# Shaping a minibinder for a HepT-like domain-containing protein

The binder covers a largely hydrophobic surface of its target, a HepT-like domain-containing protein, where helices and an adjoining loop present aromatic and aliphatic side chains alongside a few charges. All structures and outcomes here are model predictions rather than experimental findings.

Target sequence: MPHNIALLRADIEDELAKLEELARVFDTVREKLDLEPAEVSVYDRGAIGYLLHNFYSGCENMFRRIAAFFENDIGTDTWHADLLRRMKLNVEGYRPAVIDDELYRLLQDFRGFRHVFRNAYSFELDWERERLVALRFETTLNLVREQVAAFLDGLDELR

Starting binder, 84 residues: QREFTEEEREKLYEFGLAMFLGIVAIYAALKNGNPFPGFEDAKSSVSPELFEEFKEKLEGVTNFEDFEDVMDDFQDEIFSEDNQ

Predicted structure:
């Protein structure tokens, strides 16, 4: 086993454990997604928005760790522009793809929510828009877990 | 990174309070095995001093980067001790 792969796996597993805690919290608020919009308080929207924000940030942290491990000789400017897109690509001579097209599209929805959240107009968050993203949380987390694990296992097999 | 208008700051303040209490409620539920608490229960789970400090910092936010920094700092404070 390459000594650096074991360290990367430990770092990624630590981030995945944090995402699993978010999944447990999501279970406590799942029923809010079924309420009529008028029954969803600003408090509910805040809590769910926080979950969505932290979910994407956690995924981004994992992807930054992978990029730093394999793309160290590439300039850091590319991290701001297309980190998520780079995770979909097989980077010749550096690493295989981390995520497939389906997961990339799902994660774009979470990234888009965070972007709208950061935009001045996003403080009047459309609950229906937030709800649609939140409905995809569990599916997206399952794919992240599965594909990141498969990526790490594939690295061990390349030895 | 553009600065917020006064209307945007007011809406951010309300949303930031909701996010903060959502964080507190999440950790209360996880730590104690309790259901997601209501708004008043979540508010009572944090010291009055921490809550007032958060509100003061939130009022000073003028752009989204500052907002994220405030939220990250107080999230760390909520997580850093077992007394929440």
């Amino acid at each position: 086993m390459p000594h650096n792969i074991a360290l990367l796996r430990a770092d990624i597993e630590d981030e995945l454990a944090k995402l699993e805690e978010l999944a447990r919290v999501f279970d406590t608020v799942r029923e809010k997604l079924d309420l009529e919009p008028a029954e969803v308080s600003v408090y509910d929207r805040g809590a769910i928005g926080y979950l969505l924000h932290n979910f994407y940030s956690g995924c981004e942290n994992m992807f930054r760790r992978i990029a730093a491990f394999f793309e160290n000789d590439i300039g850091t400017d590319t991290w701001h522009a297309d980190l998520l897109r780079r995770m979909k690509l097989n980077v010749e001579g550096y690493r295989p793809a981390v995520i497939d097209d389906e997961l990339y599209r799902l994660l774009q929805d979470f990234r888009g929510f965070r972007h709208v959240f950061r935009n001045a107009y996003s403080f009047e968050l459309d609950w229906e828009r937030e709800r649609l993203v939140a409905l995809r949380f569990e599916t997206t987390l399952n794919l992240v877990r599965e594909q990141v694990a498969a990526f790490l296992d594939g690295l061990d097999e390349l030895r | 990174q553009r600065e917020f208008t006064e209307e945007e700051r007011e809406k951010l303040y309300e949303f930031g309070l909701a996010m903060f209490l959502g964080i507190v409620a999440i950790y209360a539920a996880l730590k104690n095995g309790n259901p997601f608490p209501g708004f008043e229960d979540a508010k009572s789970s944090v010291s009055p001093e921490l809550f007032e400090e958060f509100k003061e910092k939130l009022e000073g936010v003028t752009n989204f980067e500052d907002f994220e920094d405030v939220m990250d700092d107080f999230q760390d404070e909520i997580f850093s001790e077992d007394n929440q």

Each step mutates the current lead, the best design so far, and is compared with it. Residues belong to the binder unless marked as the target's.

## Leu12Ile

Q: What does Leu12Ile do in helix 1?

A: Predicted binding is essentially unchanged, so Leu12 stays. Isoleucine loses leucine's packing against target Phe123, and Phe67 leaves target Phe117, suggesting that neither contact is critical.

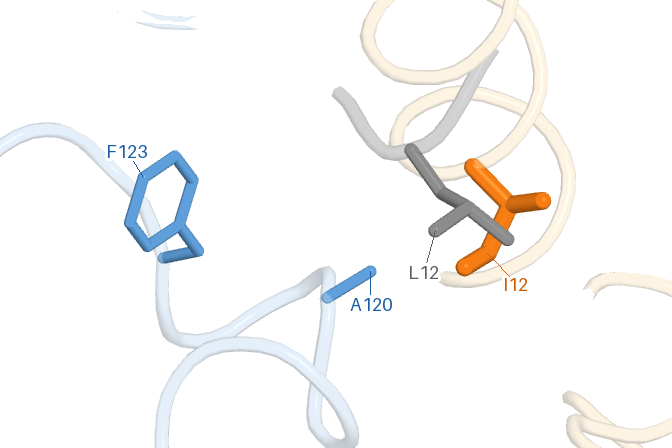
Leu12Ile, with the old side chain gray, the new one orange, and target Ala120 and Phe123 blue. In every panel, a dashed line is a polar contact in that particular model; some don't hold up in repeat predictions, and the text doesn't count them.

## Phe36Leu/Pro37Ile/Glu68Arg

Q: How does Phe36Leu/Pro37Ile/Glu68Arg, spanning a loop and helix 4, fare?

A: It ranks worse and is dropped. Neither loop residue had a steady contact, while Glu68 formed a salt bridge with target Arg118. Reversing that charge may cause repulsion, but the mutant cannot be placed reliably.

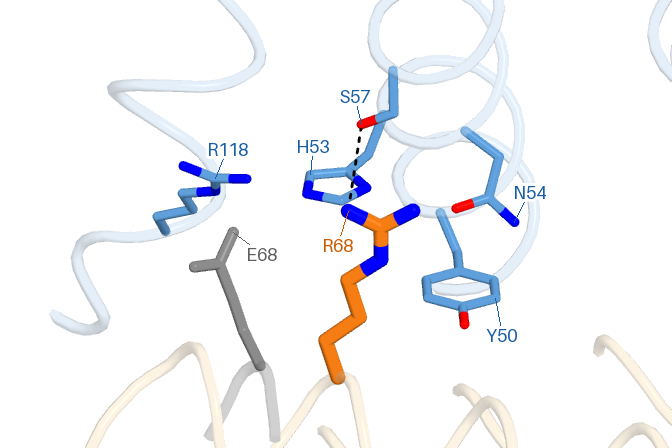
Glu68Arg with target Tyr50, Asn54 and Arg118.

## Gly22Ala/Gln75Glu

Q: What follows from Gly22Ala/Gln75Glu in helices 1 and 4?

A: The pair is predicted to improve binding greatly and becomes the current lead. Gly22 only grazed the surface, whereas alanine nestles against target Tyr43, Gly46 and Ala47. Glu75 turns a glancing contact with target Tyr50 into packing, and the binder shifts. The added methyl may fill a hollow and steady the helix, though neither mutation is tested alone.

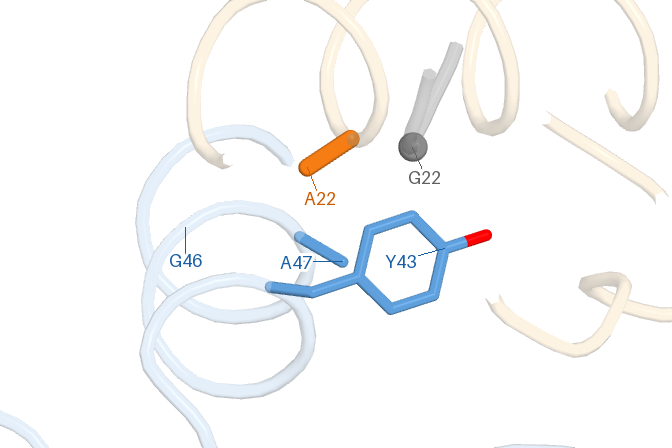
Gly22Ala with target Tyr43, Gly46 and Ala47.

## Gly33Lys/Pro35Ala/Glu68Gln

Q: What does Gly33Lys/Pro35Ala/Glu68Gln do in the loop and helix 4?

A: It is expected to enhance affinity and is carried forward. Position 33 trades a backbone hydrogen bond to target Arg24 for a salt bridge with target Glu21, despite that arginine's nearby positive charge. Ala35, like proline, rests on target Thr28. Gln68 hydrogen-bonds to the backbone of target Arg118, a residue Glu68 by now only brushed. Either new polar contact could contribute.

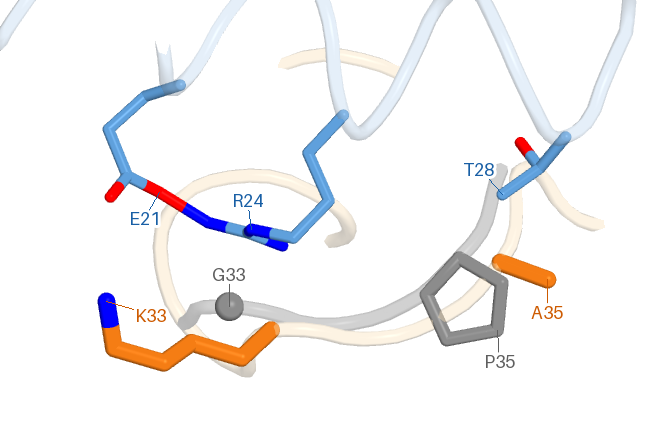
Gly33Lys/Pro35Ala with target Glu21, Arg24 and Thr28.

## Ala25Leu

Q: How does Ala25Leu in helix 1 compare?

A: Predicted binding is sharply reduced, so alanine stays. Ala25 lies against target Tyr43, and the leucine variant has no dependable bound arrangement. There is probably too little room for a larger side chain.

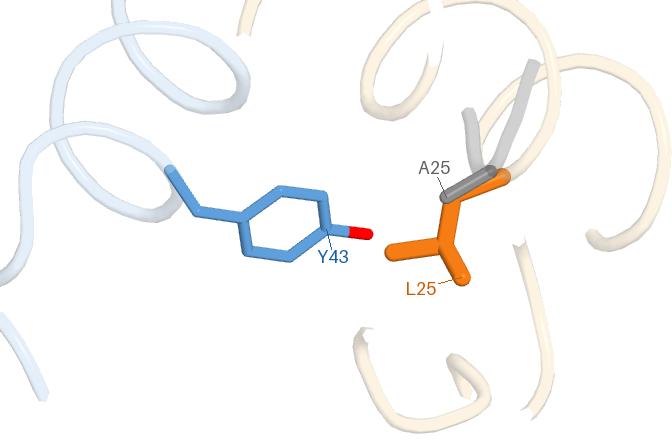
Ala25Leu with target Tyr43.

## Phe39Pro

Q: What happens with Phe39Pro in helix 2?

A: It ranks better and is kept. Proline preserves the packing against target Tyr43, to which the Gly38 backbone gains a hydrogen bond. Proline's restricted geometry may help position the preceding loop.

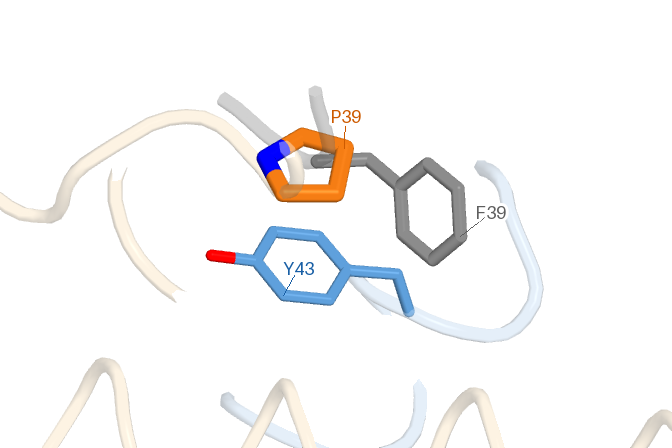
Phe39Pro with target Tyr43.

## Glu8Arg/Leu21Met/Ile26Ala

Q: How does helix 1 respond to Glu8Arg/Leu21Met/Ile26Ala?

A: The set is predicted to impair binding severely and is discarded. Ile26 reached target Ala47, Tyr50 and Leu51; alanine reaches only the tyrosine. Position 8 remains peripheral and Met21 still meets target Tyr43. Lost hydrophobic packing is a plausible cause, but the Lys33 salt bridge and Gly38 hydrogen bond also disappear.

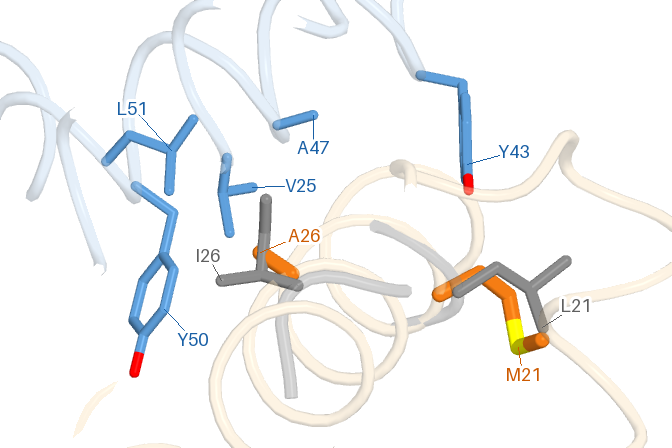
Leu21Met/Ile26Ala with target Tyr43, Ala47, Tyr50 and Leu51.

## Phe4Trp/Ala25Val/Ala29Trp/Leu30Ile

Q: What comes of Phe4Trp/Ala25Val/Ala29Trp/Leu30Ile, in and before helix 1?

A: It ranks far worse, and the current lead stands. Phe4 touched target Phe123, Ala25 target Tyr43, and both Ala29 and Leu30 target Val25. The mutant's placement is uncertain, so crowding at the former alanines is only an inference.

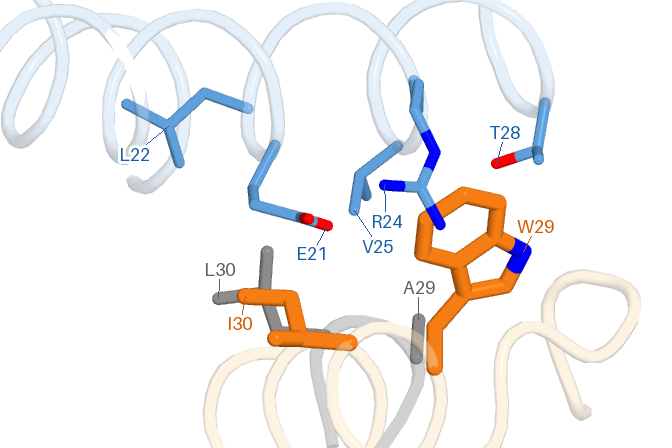
Ala29Trp/Leu30Ile with target Glu21, Leu22, Arg24 and Val25.

## Phe4Leu

Q: What does Phe4Leu do in the N-terminal loop?

A: Predicted binding stays about level, and Phe4 remains. Both side chains lean on target Phe123, so an aromatic ring seems unnecessary here.

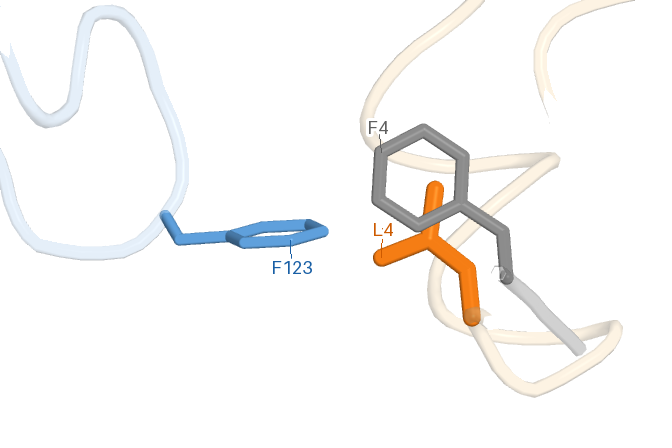
Phe4Leu with target Phe123.

## Ala18Thr/Ile26Val/Asn34Thr/Phe36Leu

Q: How does Ala18Thr/Ile26Val/Asn34Thr/Phe36Leu fare in helix 1 and the following loop?

A: Predicted binding is improved, making this the current lead. Thr18 adds target Tyr43 to alanine's contact with target Val42, and Val26 keeps isoleucine's partners. Leu36 exchanges target Tyr43 for target Val25, while position 34 loses its backbone hydrogen bond to target Arg24. A better hydrophobic fit may outweigh that loss, but no single mutation can be credited.

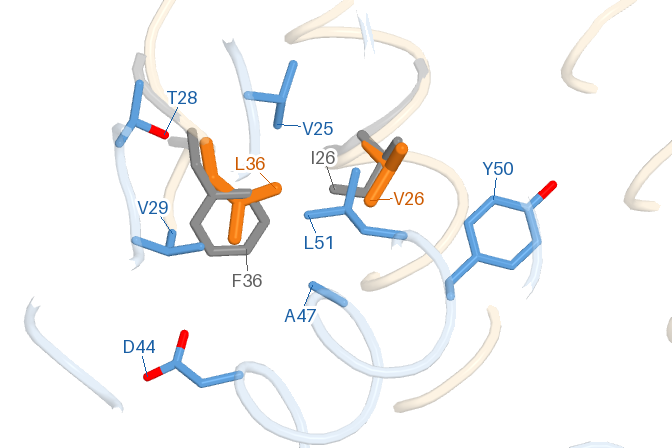
Ile26Val/Phe36Leu with target Val25, Val29, Ala47, Tyr50 and Leu51.

## Met19Ile/Pro37Glu/Ala42Lys

Q: What about Met19Ile/Pro37Glu/Ala42Lys, across helix 1, the loop and helix 2?

A: It is expected to reduce affinity markedly and is dropped. Met19 lay over target Gly46 and Phe117; isoleucine meets target Val42 and Leu125 instead. Glu37 keeps the backbone hydrogen bond to target Tyr43, Lys42 finds no steady partner, and the Lys33 salt bridge goes. Unbranched methionine may fit where isoleucine cannot.

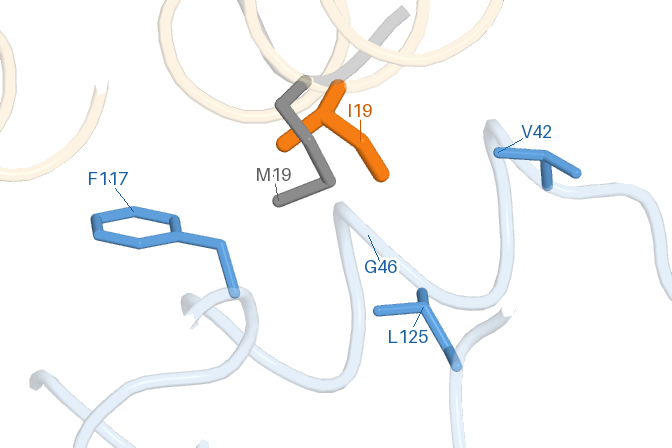
Met19Ile with target Val42, Gly46, Phe117 and Leu125.

## Ala42Ile

Q: What is the effect of Ala42Ile in helix 2?

A: The design ranks worse, so Ala42 stays. Isoleucine presses on target Tyr43, which alanine hardly reached, but Gly38 loses its hydrogen bond there. The added bulk may displace the loop.

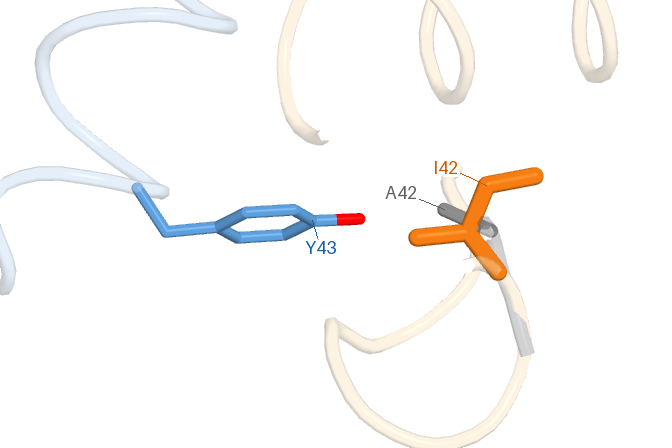
Ala42Ile with target Tyr43.

## Leu12Tyr/Leu36Phe/Gln68Tyr/Phe79Pro

Q: How does the widely spread Leu12Tyr/Leu36Phe/Gln68Tyr/Phe79Pro compare?

A: Predicted binding is reduced, and none is kept. Tyr12 retains target Phe123, while Phe36 swaps target Val25 for target Tyr43. Tyr68 bonds to the backbone of target Ala120 in place of target Arg118 and Asn119. Pro79 loses phenylalanine's contact with target Tyr50 and may distort helix 4, though these effects cannot be separated.

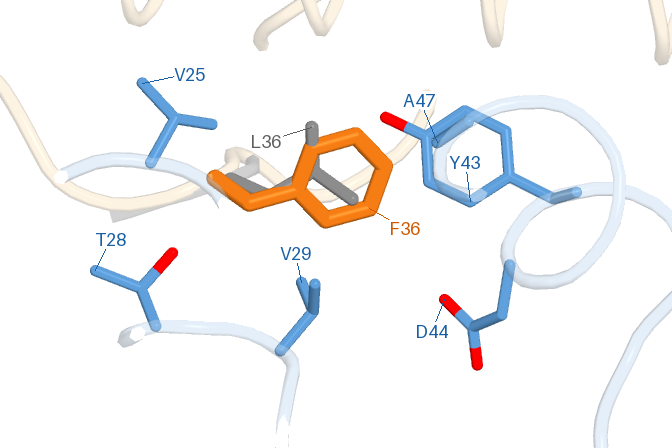
Leu36Phe with target Val25, Thr28, Val29, Tyr43 and Ala47.

## Phe79Tyr

Q: What does Phe79Tyr do in helix 4?

A: It ranks about the same, so Phe79 remains. Position 79 lets go of target Tyr50, while Tyr27 gains packing and a hydrogen bond there, perhaps compensating.

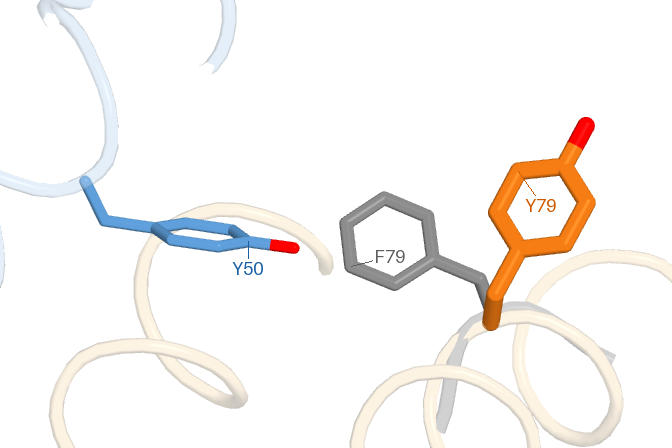
Phe79Tyr with target Tyr50.

## Tyr27Gln/Gly38Ser

Q: What follows from Tyr27Gln/Gly38Ser in helix 1 and the loop?

A: The pair is predicted to impair binding and is set aside. Unlike Tyr27, Gln27 packs against and hydrogen-bonds to target Tyr50. Ser38 keeps the backbone bond to target Tyr43, and Phe64 leaves target Asn119. These contacts do not clearly explain the decline.

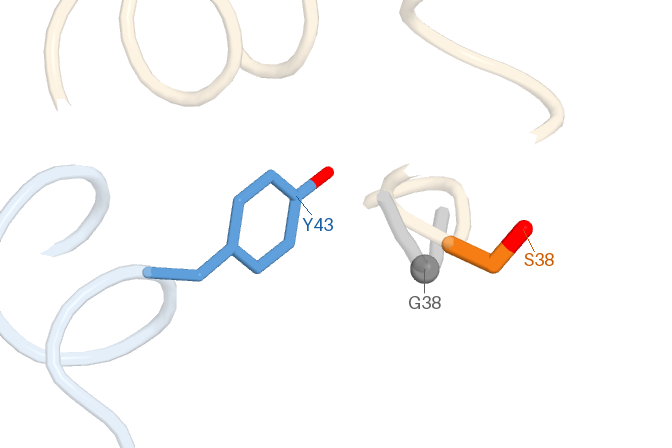
Gly38Ser with target Tyr43.

## Ala22His/Val26Glu/Glu75Asp

Q: How does Ala22His/Val26Glu/Glu75Asp fare in helices 1 and 4?

A: It ranks far worse and is discarded. His22 extends alanine's contacts to target Tyr43 and Tyr50. Glu26 bonds to target Asn54 but puts a charge against target Leu22 and Leu51. Asp75 keeps only the hydrogen bond to target Tyr50, and Phe4 and Phe15 lose contacts with the target's loop. Crowding and charge burial are plausible costs.

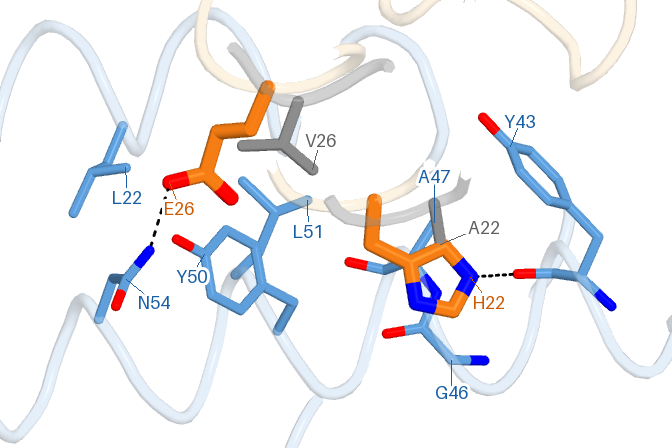
Ala22His/Val26Glu with target Leu22, Tyr43, Tyr50, Leu51 and Asn54.

## Ile23Phe/Ala35Asn/Pro39Val

Q: What happens with Ile23Phe/Ala35Asn/Pro39Val, from helix 1 to helix 2?

A: It is expected to reduce affinity, so the current lead holds. Phe23 adds target Phe117 to isoleucine's contact with target Tyr50, and positions 35 and 39 keep their partners. However, Leu36 loses its backbone hydrogen bond to target Thr28, possibly reflecting a disturbed loop.

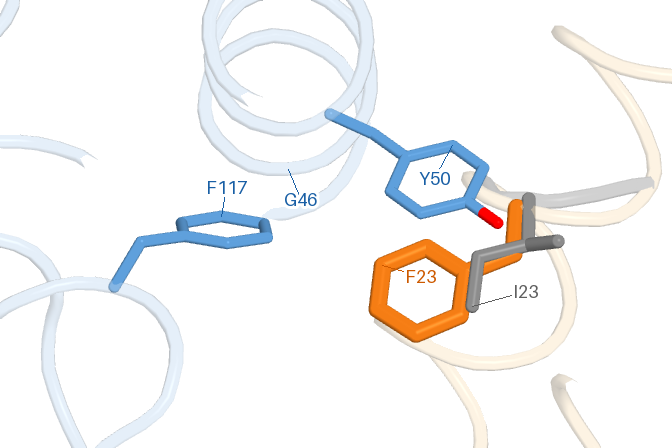
Ile23Phe with target Gly46, Tyr50 and Phe117.

## Leu12Ala/Val26Ile/Ala35Asp/Ser44Lys

Q: What comes of Leu12Ala/Val26Ile/Ala35Asp/Ser44Lys?

A: Predicted binding is about the same, and the set is not adopted. Positions 12, 26 and 35 keep their partners, while position 44 in helix 2 still has none. Phe15 loses target Glu124, apparently at little cost.

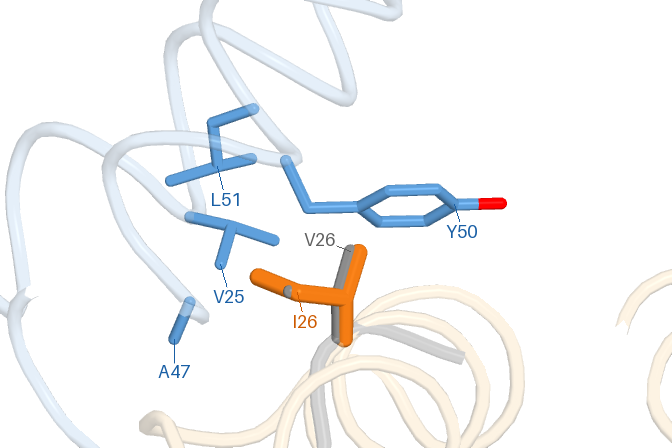
Val26Ile with target Val25, Ala47, Tyr50 and Leu51.

## The final design

The best design comes from step 10 and ranks far better than the start. Altogether it carries Ala18Thr/Gly22Ala/Ile26Val/Gly33Lys/Asn34Thr/Pro35Ala/Phe36Leu/Phe39Pro/Glu68Gln/Gln75Glu, and its interface is predicted with confidence.

Final sequence: QREFTEEEREKLYEFGLTMFLAIVAVYAALKNKTALPGPEDAKSSVSPELFEEFKEKLEGVTNFEDFQDVMDDFEDEIFSEDNQ

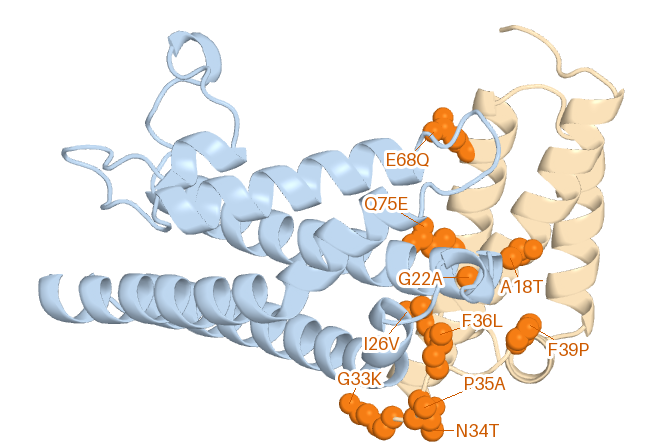
The final complex, with the target pale blue, the binder pale orange and mutated side chains as orange spheres.

## What this target wants

The predictions favor a closely fitted, mostly hydrophobic helix 1. That means small alanines at 22 and 25 over target Tyr43, Gly46 and Ala47, and valine or isoleucine at 26 against target Tyr50 and Leu51. Phe15, Met19, Ala29 and Leu30 extend this face, while positions 4 and 12 tolerate other nonpolar side chains.

They also favor proline at 39, following a loop whose backbone bonds to target Thr28 and Tyr43. Polar residues complete the interface: Lys33 with target Glu21, Gln68 and Asp72 with target Arg118, and Glu75 with target Tyr50, though none is tested alone.

The clearest thing to avoid is bulk at 25 or 42. Combined mutations also caution against large residues at 22 or 29, alanine or a charge at 26, and branching at 19. Added contacts alone do not ensure better predicted binding.